# Nanobody substitutions against cytochrome c oxidase assembly factor 6

A helical tyrosine, touched by all three CDR loops of the starting nanobody, marked this site on cytochrome c oxidase assembly factor 6 from Debaryomycetaceae. All structures and binding outcomes here were computed, and none was measured.

Target sequence, possibly a single domain: MGLFSGLTEVTVAPDKAQRVKCWDKRDRFFQCLDEHYIDNSLDKKELAKVNDKCGEIKKEFEEDCAASWVKYFQEKRFNDLVRQRYIAKLESEGAQPLPFKIEGVKK

Starting nanobody: QVQLVESGGGLVQSGDSLRLSCTASGRTSGIDIMGWYRQAPGKRRELVADISTSGTTSYADSVKGRFTISRDNTKDTVYLQMNSLKPEDTAVYYCNAWDFDRELEYWGKGTQVTVSS

Co-folded model of the target and the binder:
Amino acid sequence: MGLFSGLTEVTVAPDKAQRVKCWDKRDRFFQCLDEHYIDNSLDKKELAKVNDKCGEIKKEFEEDCAASWVKYFQEKRFNDLVRQRYIAKLESEGAQPLPFKIEGVKK
Amino acid sequence: QVQLVESGGGLVQSGDSLRLSCTASGRTSGIDIMGWYRQAPGKRRELVADISTSGTTSYADSVKGRFTISRDNTKDTVYLQMNSLKPEDTAVYYCNAWDFDRELEYWGKGTQVTVSS
Repeated sequence: MGLFSGLTEVTVAPDKAQRVKCWDKRDRFFQCLDEHYIDNSLDKKELAKVNDKCGEIKKEFEEDCAASWVKYFQEKRFNDLVRQRYIAKLESEGAQPLPFKIEGVKK
Repeated sequence: QVQLVESGGGLVQSGDSLRLSCTASGRTSGIDIMGWYRQAPGKRRELVADISTSGTTSYADSVKGRFTISRDNTKDTVYLQMNSLKPEDTAVYYCNAWDFDRELEYWGKGTQVTVSS
């Protein structure tokens, strides 16, 4: 029978505790990046600062998460920041369209 | 509501190759990572390989250099090319996908790979 017949059919998921550790270390690393105003932790120009200010927690994050997850979470964080700032810019100019339109040149 | 359908499993001889495929259907736009896990009789399920939408991969040490994961973004499909198969690769191989924003994990029903000596 195993753990539960439904779980054996669907499969036993990987150790939940390890995933909780991965996400905890991600969140701690991201908090460190926020505290040091680092937006793109994958940018080559920022790597020295990331390693200097956040290197210890970065190592823990990389140890507890698969490599694909480590890179993807950082890509997603930066993309989300860019999108959030773009939306905030639009909202601060609430009554105005963006100054650059694709087809706004016609007379 | 994502469904994952695996194909390509079977019985092969040691040294042979197989290619597994997994196609996602349904609300697939939120899927961040797709990959393969395997479970041999009496063992825990283990990661074999995964790949993100940007193409970054992870591999278990036991398969590095022999297995290659790839993704066809136009078809919501991932492939696992398995070369130089060994009897210890015998397992049920499960497709897996994550939607991190929704905190949802999806699994396929699995496909059997059996490698005889």

Numbering ran sequentially along each chain. Every round made substitutions in the parent, the best binder up to that point. Substituted residues always belonged to the binder, and their contact partners to the target.

## Round 1

Asp32 to Asn, Ser52 to Lys and Phe100 to Leu changed one residue in each CDR. All three had touched target Tyr72, with Asp32 hydrogen-bonding to it and Phe100 also meeting Trp69 and Phe73. The predicted effect was strongly negative. No reliable pose emerged, perhaps partly because leucine filled the aromatic cluster poorly.

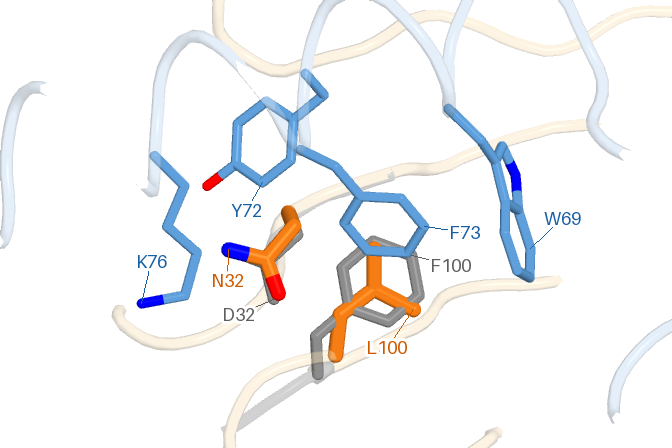
Phe100 to Leu and Asp32 to Asn overlaid on the parent's pose, with old side chains gray, new ones orange and target Trp69, Tyr72 and Phe73 blue. Dashes in these pictures mark polar contacts in a single prediction; the text counts only contacts that most of the models share.

## Round 2

CDR3 received Trp98 to Asn, Glu103 to Phe and Glu105 to Asp. Trp98 had lain against target Arg19, Trp23 and Trp69, Glu103 had lacked a stable partner, and Glu105 had formed a salt bridge with Arg19. The predicted effect was positive, and this variant became the parent.

Phe103 covered Lys16, Arg19, Val20 and Trp23, Asn98 hydrogen-bonded to Arg19 and touched Trp69, and Asp105 rested against Arg19. The pose shifted, costing binder Asp50 and Ser58 hydrogen bonds but bringing the framework against target Val12 and Ala13. Burying the helix's nonpolar surface under a ring plausibly helped, though no substitution was tested alone.

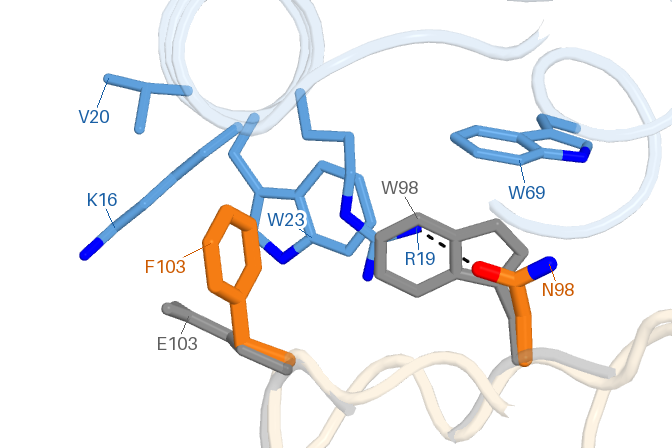
Trp98 to Asn and Glu103 to Phe near target Arg19, Trp23 and Trp69, with the old binder overlaid on the new pose.

## Round 3

Ile33 to Phe, Thr53 to Ile and Phe103 to Glu came next. Ile33 in CDR1 had contacted target Trp69 and Tyr72, Thr53 in CDR2 had grazed Tyr72, and Phe103 had covered the Lys16 to Trp23 patch. Together they had a negative predicted effect.

Phe33 added Ser68 and Ile53 leaned on Tyr72. Glu103 kept only Trp23 from the patch and paired with Arg26, but sat near the like-charged Asp27. Lost packing and repulsion probably outweighed the gains.

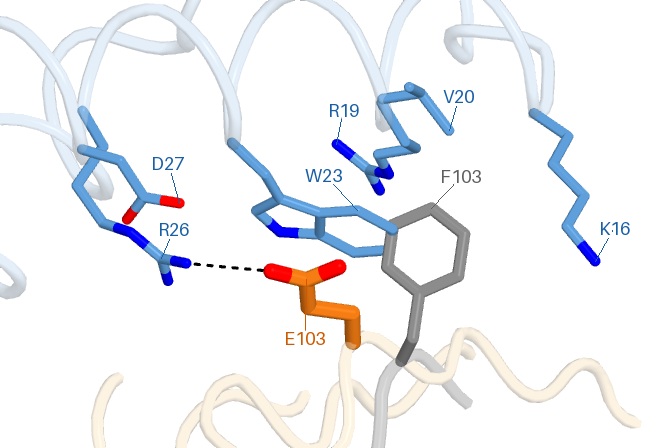
Phe103 to Glu beside target Trp23, Arg26 and Asp27.

## Round 4

Ile33 to Val shortened a side chain lying against target Trp69 and Tyr72, while Ser54 to Asn altered a CDR2 hydrogen-bond partner of Glu75. The predicted effect was sharply negative. Asn54 kept that bond and reached Tyr72, but Val33 only brushed Trp69, suggesting that position 33 needed bulk.

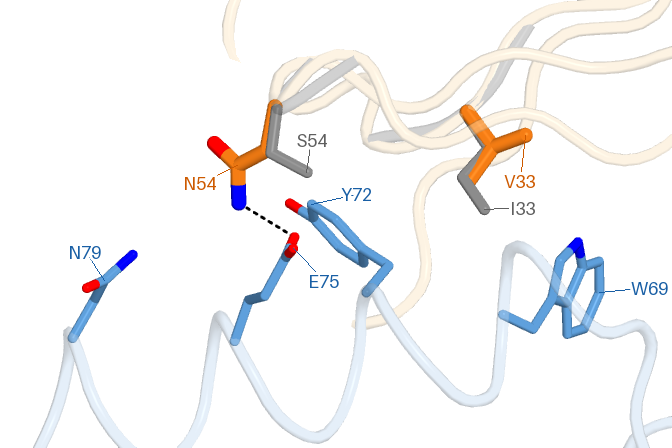
Ile33 to Val and Ser54 to Asn near target Trp69, Tyr72 and Glu75, with the old binder overlaid on the new pose.

## Round 5

In CDR2, Thr53 to Ile and Ser54 to His replaced residues that had grazed target Tyr72 and hydrogen-bonded to Glu75, respectively. With a positive predicted effect, both were carried forward. Each new side chain packed against Tyr72, which apparently mattered more than the Glu75 hydrogen bonds lost from binder positions 54 and 56.

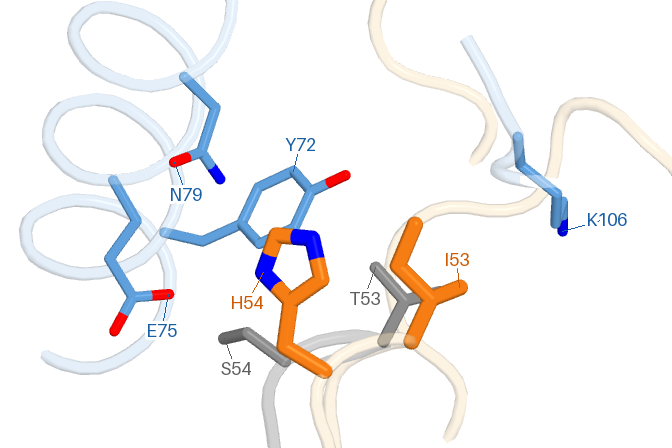
Ser54 to His and Thr53 to Ile beside target Tyr72 and Glu75.

## Round 6

His54 to Gly removed a ring from target Tyr72, and Phe100 to Trp enlarged the one among Trp23, Trp69, Tyr72 and Phe73. The pair's predicted effect was strongly negative. The binder could not be placed with confidence; crowding by the indole or a looser CDR2 may have contributed.

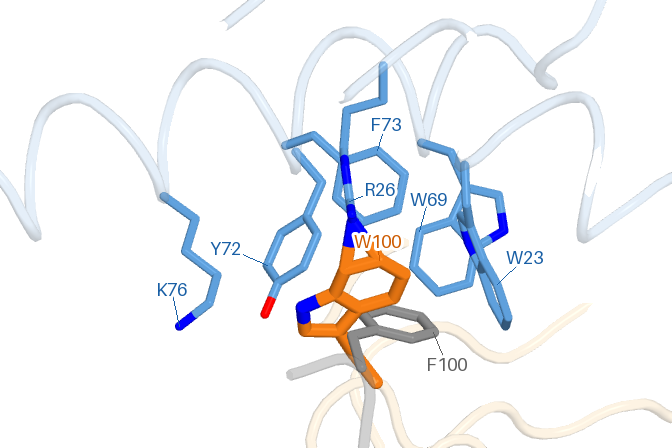
Phe100 to Trp among target Trp23, Trp69, Tyr72 and Phe73.

## Round 7

This round combined Gly30 to Asp, Asp101 to Thr and Leu104 to Glu. Gly30 had made a backbone hydrogen bond to target Lys107, while Asp101 and Leu104 had skimmed Lys76 and Arg19. The predicted effect was negative. Asp30 and Thr101 found no lasting partners, and Glu104 remained marginal. Losing the bonds from Gly30 and binder Asn98 may have outweighed a new salt bridge from binder Asp105 to Arg19.

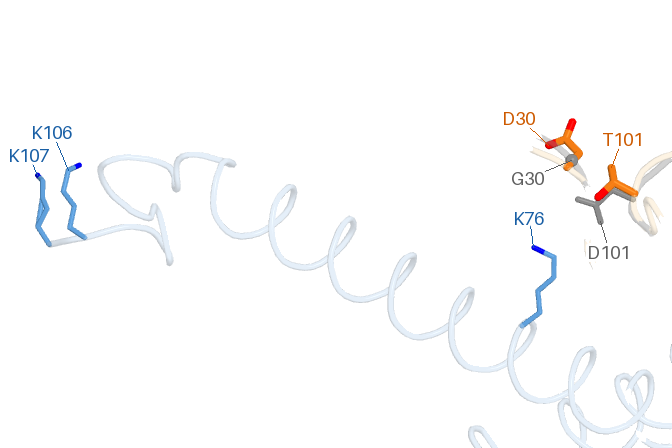
Gly30 to Asp and Asp101 to Thr near target Lys76 and Lys107.

## Round 8

Ser29 to Phe joined Ile33 to Phe and Phe103 to Glu. Ser29 had been unengaged, Ile33 had touched target Tyr72, and Phe103 had covered its helical patch. The combination was negative in predicted effect. Phe29 reached target Glu103 and Gly104, and Phe33 added Ser68 and Trp69, but binder Glu103 held only Trp23. Uncovering the patch was again the likely cost.

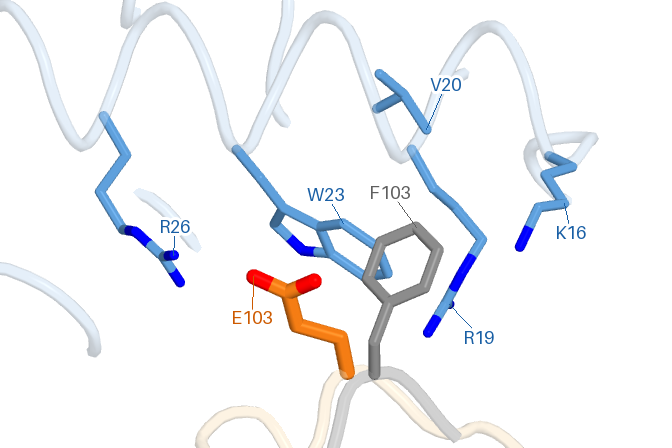
Phe103 to Glu beside target Lys16, Arg19, Val20 and Trp23.

## Round 9

Ile33 to Phe and Ser52 to Asn changed two neighbours of target Tyr72, and Asp101 to Glu changed a faint contact with Lys76. The predicted effect was positive, so all three entered the parent.

Phe33 spanned Ser68, Trp69 and Tyr72, Asn52 stayed on Tyr72, and Glu101 had no regular partner. Binder Asp105 gained a salt bridge to Arg19, while binder His54, Thr56 and Asn98 each lost a contact. Broader aromatic packing probably helped, and may have been masked in rounds 3 and 8 by the loss of Phe103.

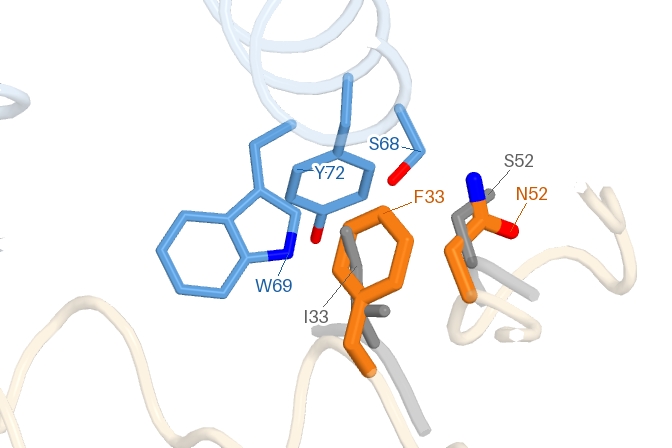
Ile33 to Phe and Ser52 to Asn against target Ser68, Trp69 and Tyr72.

## Round 10

Arg102 to Leu altered an unengaged CDR3 residue, and Asp105 to Thr altered the salt-bridge partner of target Arg19. The predicted effect was roughly neutral, and the parent stayed. Leu102 remained free while Thr105 hydrogen-bonded to Arg19, suggesting that an uncharged polar group could serve there.

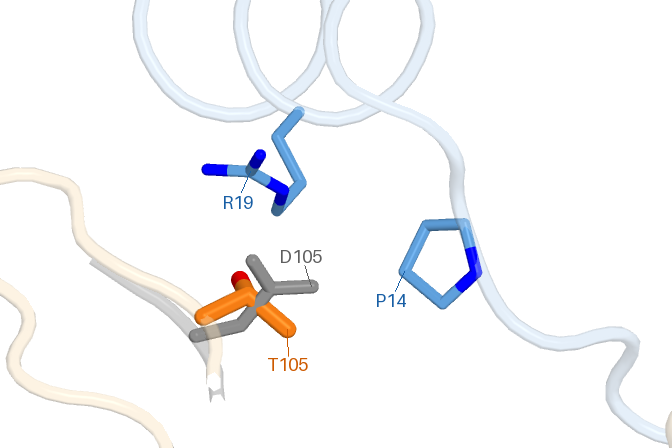
Asp105 to Thr beside target Pro14 and Arg19.

## Round 11

Glu101 to Lys, Arg102 to Phe and Leu104 to Tyr replaced CDR3 residues without stable target contacts. Their predicted effect was strongly negative. No dependable pose resulted, and the parent's contacts did not explain why.

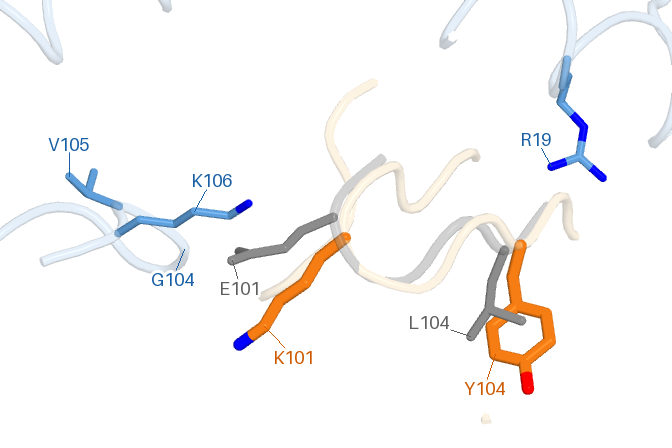
Glu101 to Lys and Leu104 to Tyr overlaid on the parent's pose near target Arg19 and Lys106.

## Round 12

Gly30 to Ser, Asp50 to Phe and Phe103 to Tyr were tried together. Gly30 by now lacked a partner, Asp50 in CDR2 hydrogen-bonded to target Ser68, and Phe103 covered its patch. A large negative predicted effect followed. The pose was uncertain, possibly because a bulky ring displaced a polar contact or the added hydroxyl suited the patch poorly.

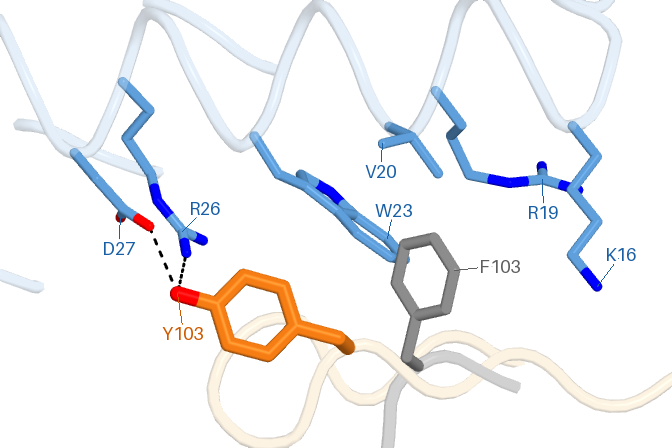
Phe103 to Tyr near target Lys16, Arg19, Val20 and Trp23.

## Round 13

The substitutions were Asp32 to Leu, Phe100 to Ala and Glu101 to Asn. Asp32 had hydrogen-bonded to target Tyr72, Phe100 had occupied the aromatic cluster, and Glu101 had been free. The predicted effect was heavily negative, with no trustworthy pose. Leucine's side chain could not hydrogen-bond, and alanine presumably left the cluster unfilled.

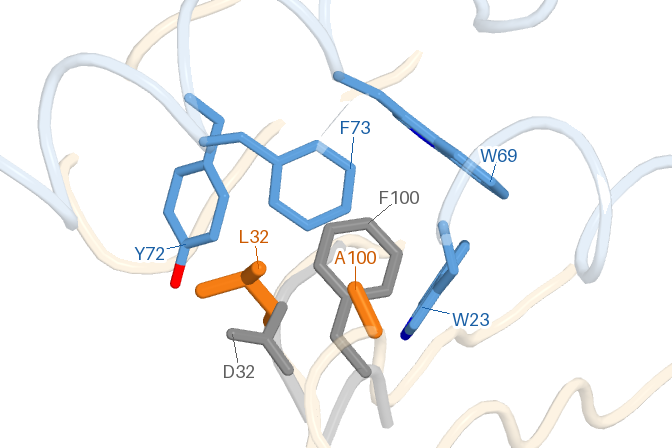
Phe100 to Ala and Asp32 to Leu overlaid on the parent's pose near target Trp23, Trp69, Tyr72 and Phe73.

## Round 14

Ser29 to Asp changed an unengaged CDR1 residue, and Phe103 to Ala removed the ring on target Lys16, Arg19, Val20 and Trp23. This had a strongly negative predicted effect. No clear placement emerged, most likely because a methyl group could not cover that surface.

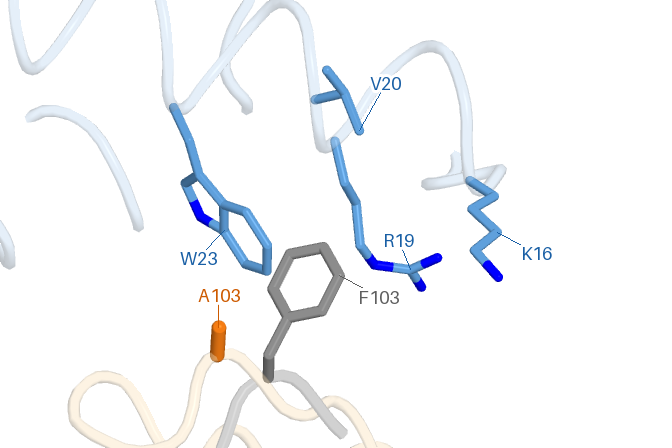
Phe103 to Ala beside target Lys16, Arg19, Val20 and Trp23.

## Round 15

Asp50 to Ser, Thr56 to Glu and Asp105 to Tyr affected, respectively, a hydrogen bond to target Ser68, a glancing contact with Lys71 and the Arg19 salt bridge. The predicted effect was negative by a wide margin. The pose was unresolved; disturbing two polar contacts at once may have been responsible.

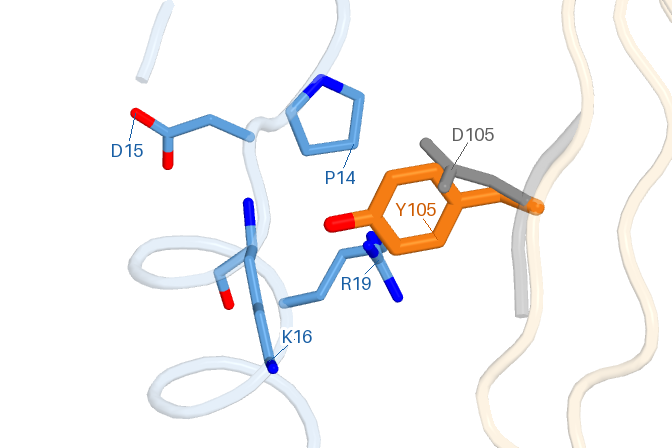
Asp105 to Tyr overlaid on the parent's pose near target Pro14, Lys16 and Arg19.

## Round 16

Ser58 to Leu, Phe100 to Leu and Asp105 to Arg replaced residues that had brushed target Ser68, filled the aromatic cluster and paired with Arg19. Their joint predicted effect was strongly negative. No credible pose formed, plausibly reflecting both the lost ring and a positive charge facing Arg19.

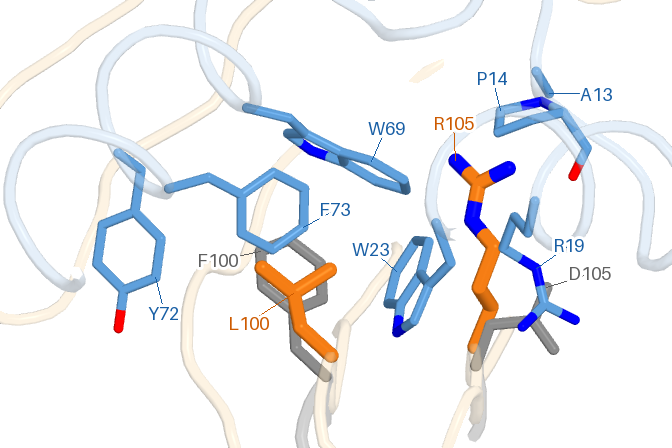
Phe100 to Leu and Asp105 to Arg overlaid on the parent's pose near target Arg19, Trp69 and Tyr72.

## Round 17

Asp50 to Asn and Asn98 to Leu changed the partners of target Ser68 and Trp69. The predicted effect was sharply negative. Both contacts survived, but the pose shifted: CDR2 gained hydrogen bonds to Glu75, while binder Tyr37, Arg44 and Arg45 lost their hold on Val12 and Ala13. That framework loss probably drove the result.

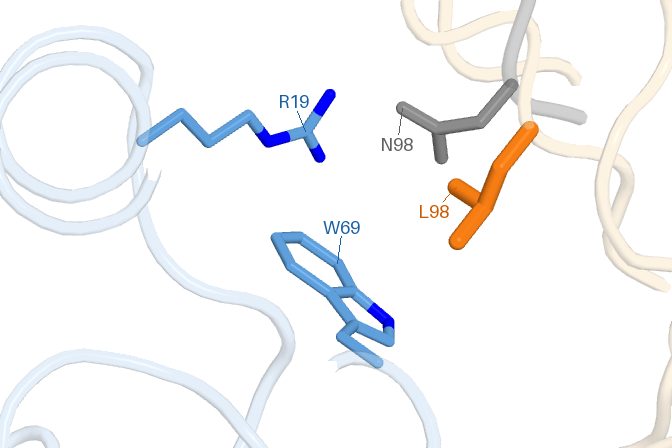
Asn98 to Leu beside target Arg19 and Trp69.

## Round 18

Ser29 to Tyr and Glu101 to Thr, at unengaged positions, accompanied Asp32 to Leu, at a hydrogen-bond partner of target Tyr72. The predicted effect proved strongly negative. The binder had no reliable placement, and losing that bond was one plausible cause.

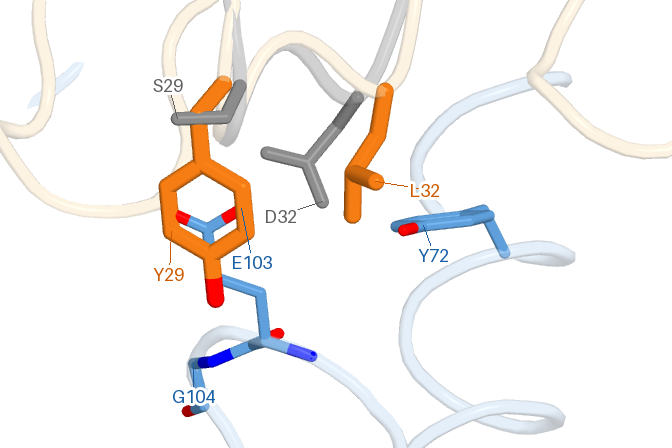
Ser29 to Tyr and Asp32 to Leu overlaid on the parent's pose near target Tyr72, Glu103 and Gly104.

## Round 19

Asp32 to Val, Asp50 to Asn and Asn98 to Glu altered contacts with target Tyr72, Ser68 and Trp69, respectively. The set had a large negative predicted effect. No convincing pose remained, perhaps because valine could not hydrogen-bond to Tyr72 and glutamate put a charge against Trp69.

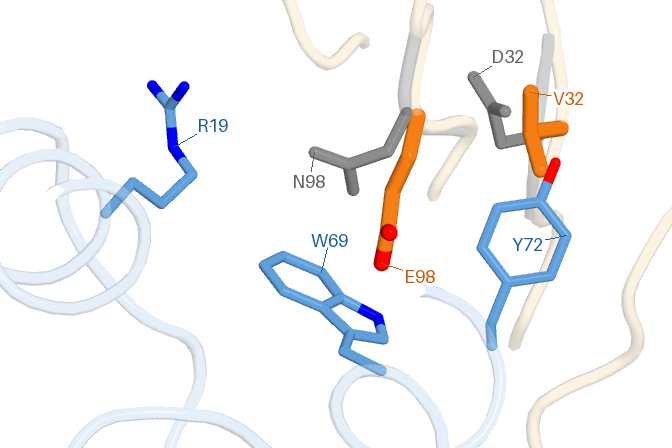
Asn98 to Glu and Asp32 to Val overlaid on the parent's pose near target Arg19, Trp69 and Tyr72.

## The resulting design

The round 9 variant was best overall, combining the substitutions of rounds 2, 5 and 9. Relative to the start, their predicted effect was strongly positive, and the interface was modelled with confidence.

Final nanobody: QVQLVESGGGLVQSGDSLRLSCTASGRTSGIDFMGWYRQAPGKRRELVADINIHGTTSYADSVKGRFTISRDNTKDTVYLQMNSLKPEDTAVYYCNANDFERFLDYWGKGTQVTVSS

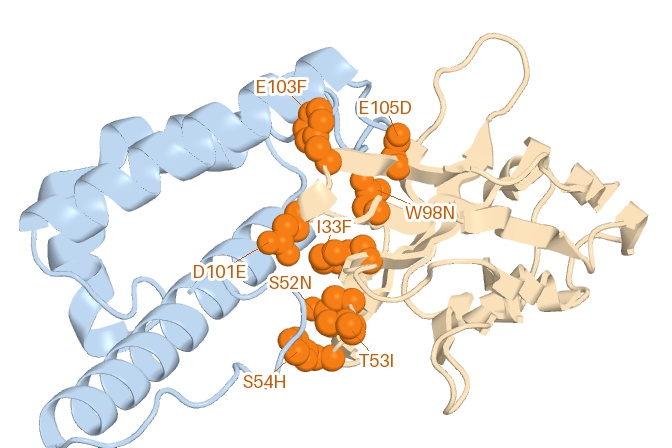
The final complex, with the target pale blue, the binder pale orange and side chains differing from the start as orange spheres.

## What the target wanted

The predictions favored three binder phenylalanines: Phe33 across target Ser68, Trp69 and Tyr72, Phe100 within the aromatic cluster, and Phe103 on the Lys16 to Trp23 patch. Around them they favored compact polar residues: Asp32 at Tyr72, Asp50 at Ser68, Asn98 at Trp69, and Asp or Thr at position 105 facing Arg19. The Ile53 and His54 pair was also preferred, as was a pose laying the framework along target Val10 to Ala13.

The predictions disfavored variants that shrank position 33, replaced Phe100 or Phe103 even with another aromatic, gave up Asp32 or Asp50, or put Tyr or Arg at 105. Because substitutions always came in groups, each of these preferences remained an inference.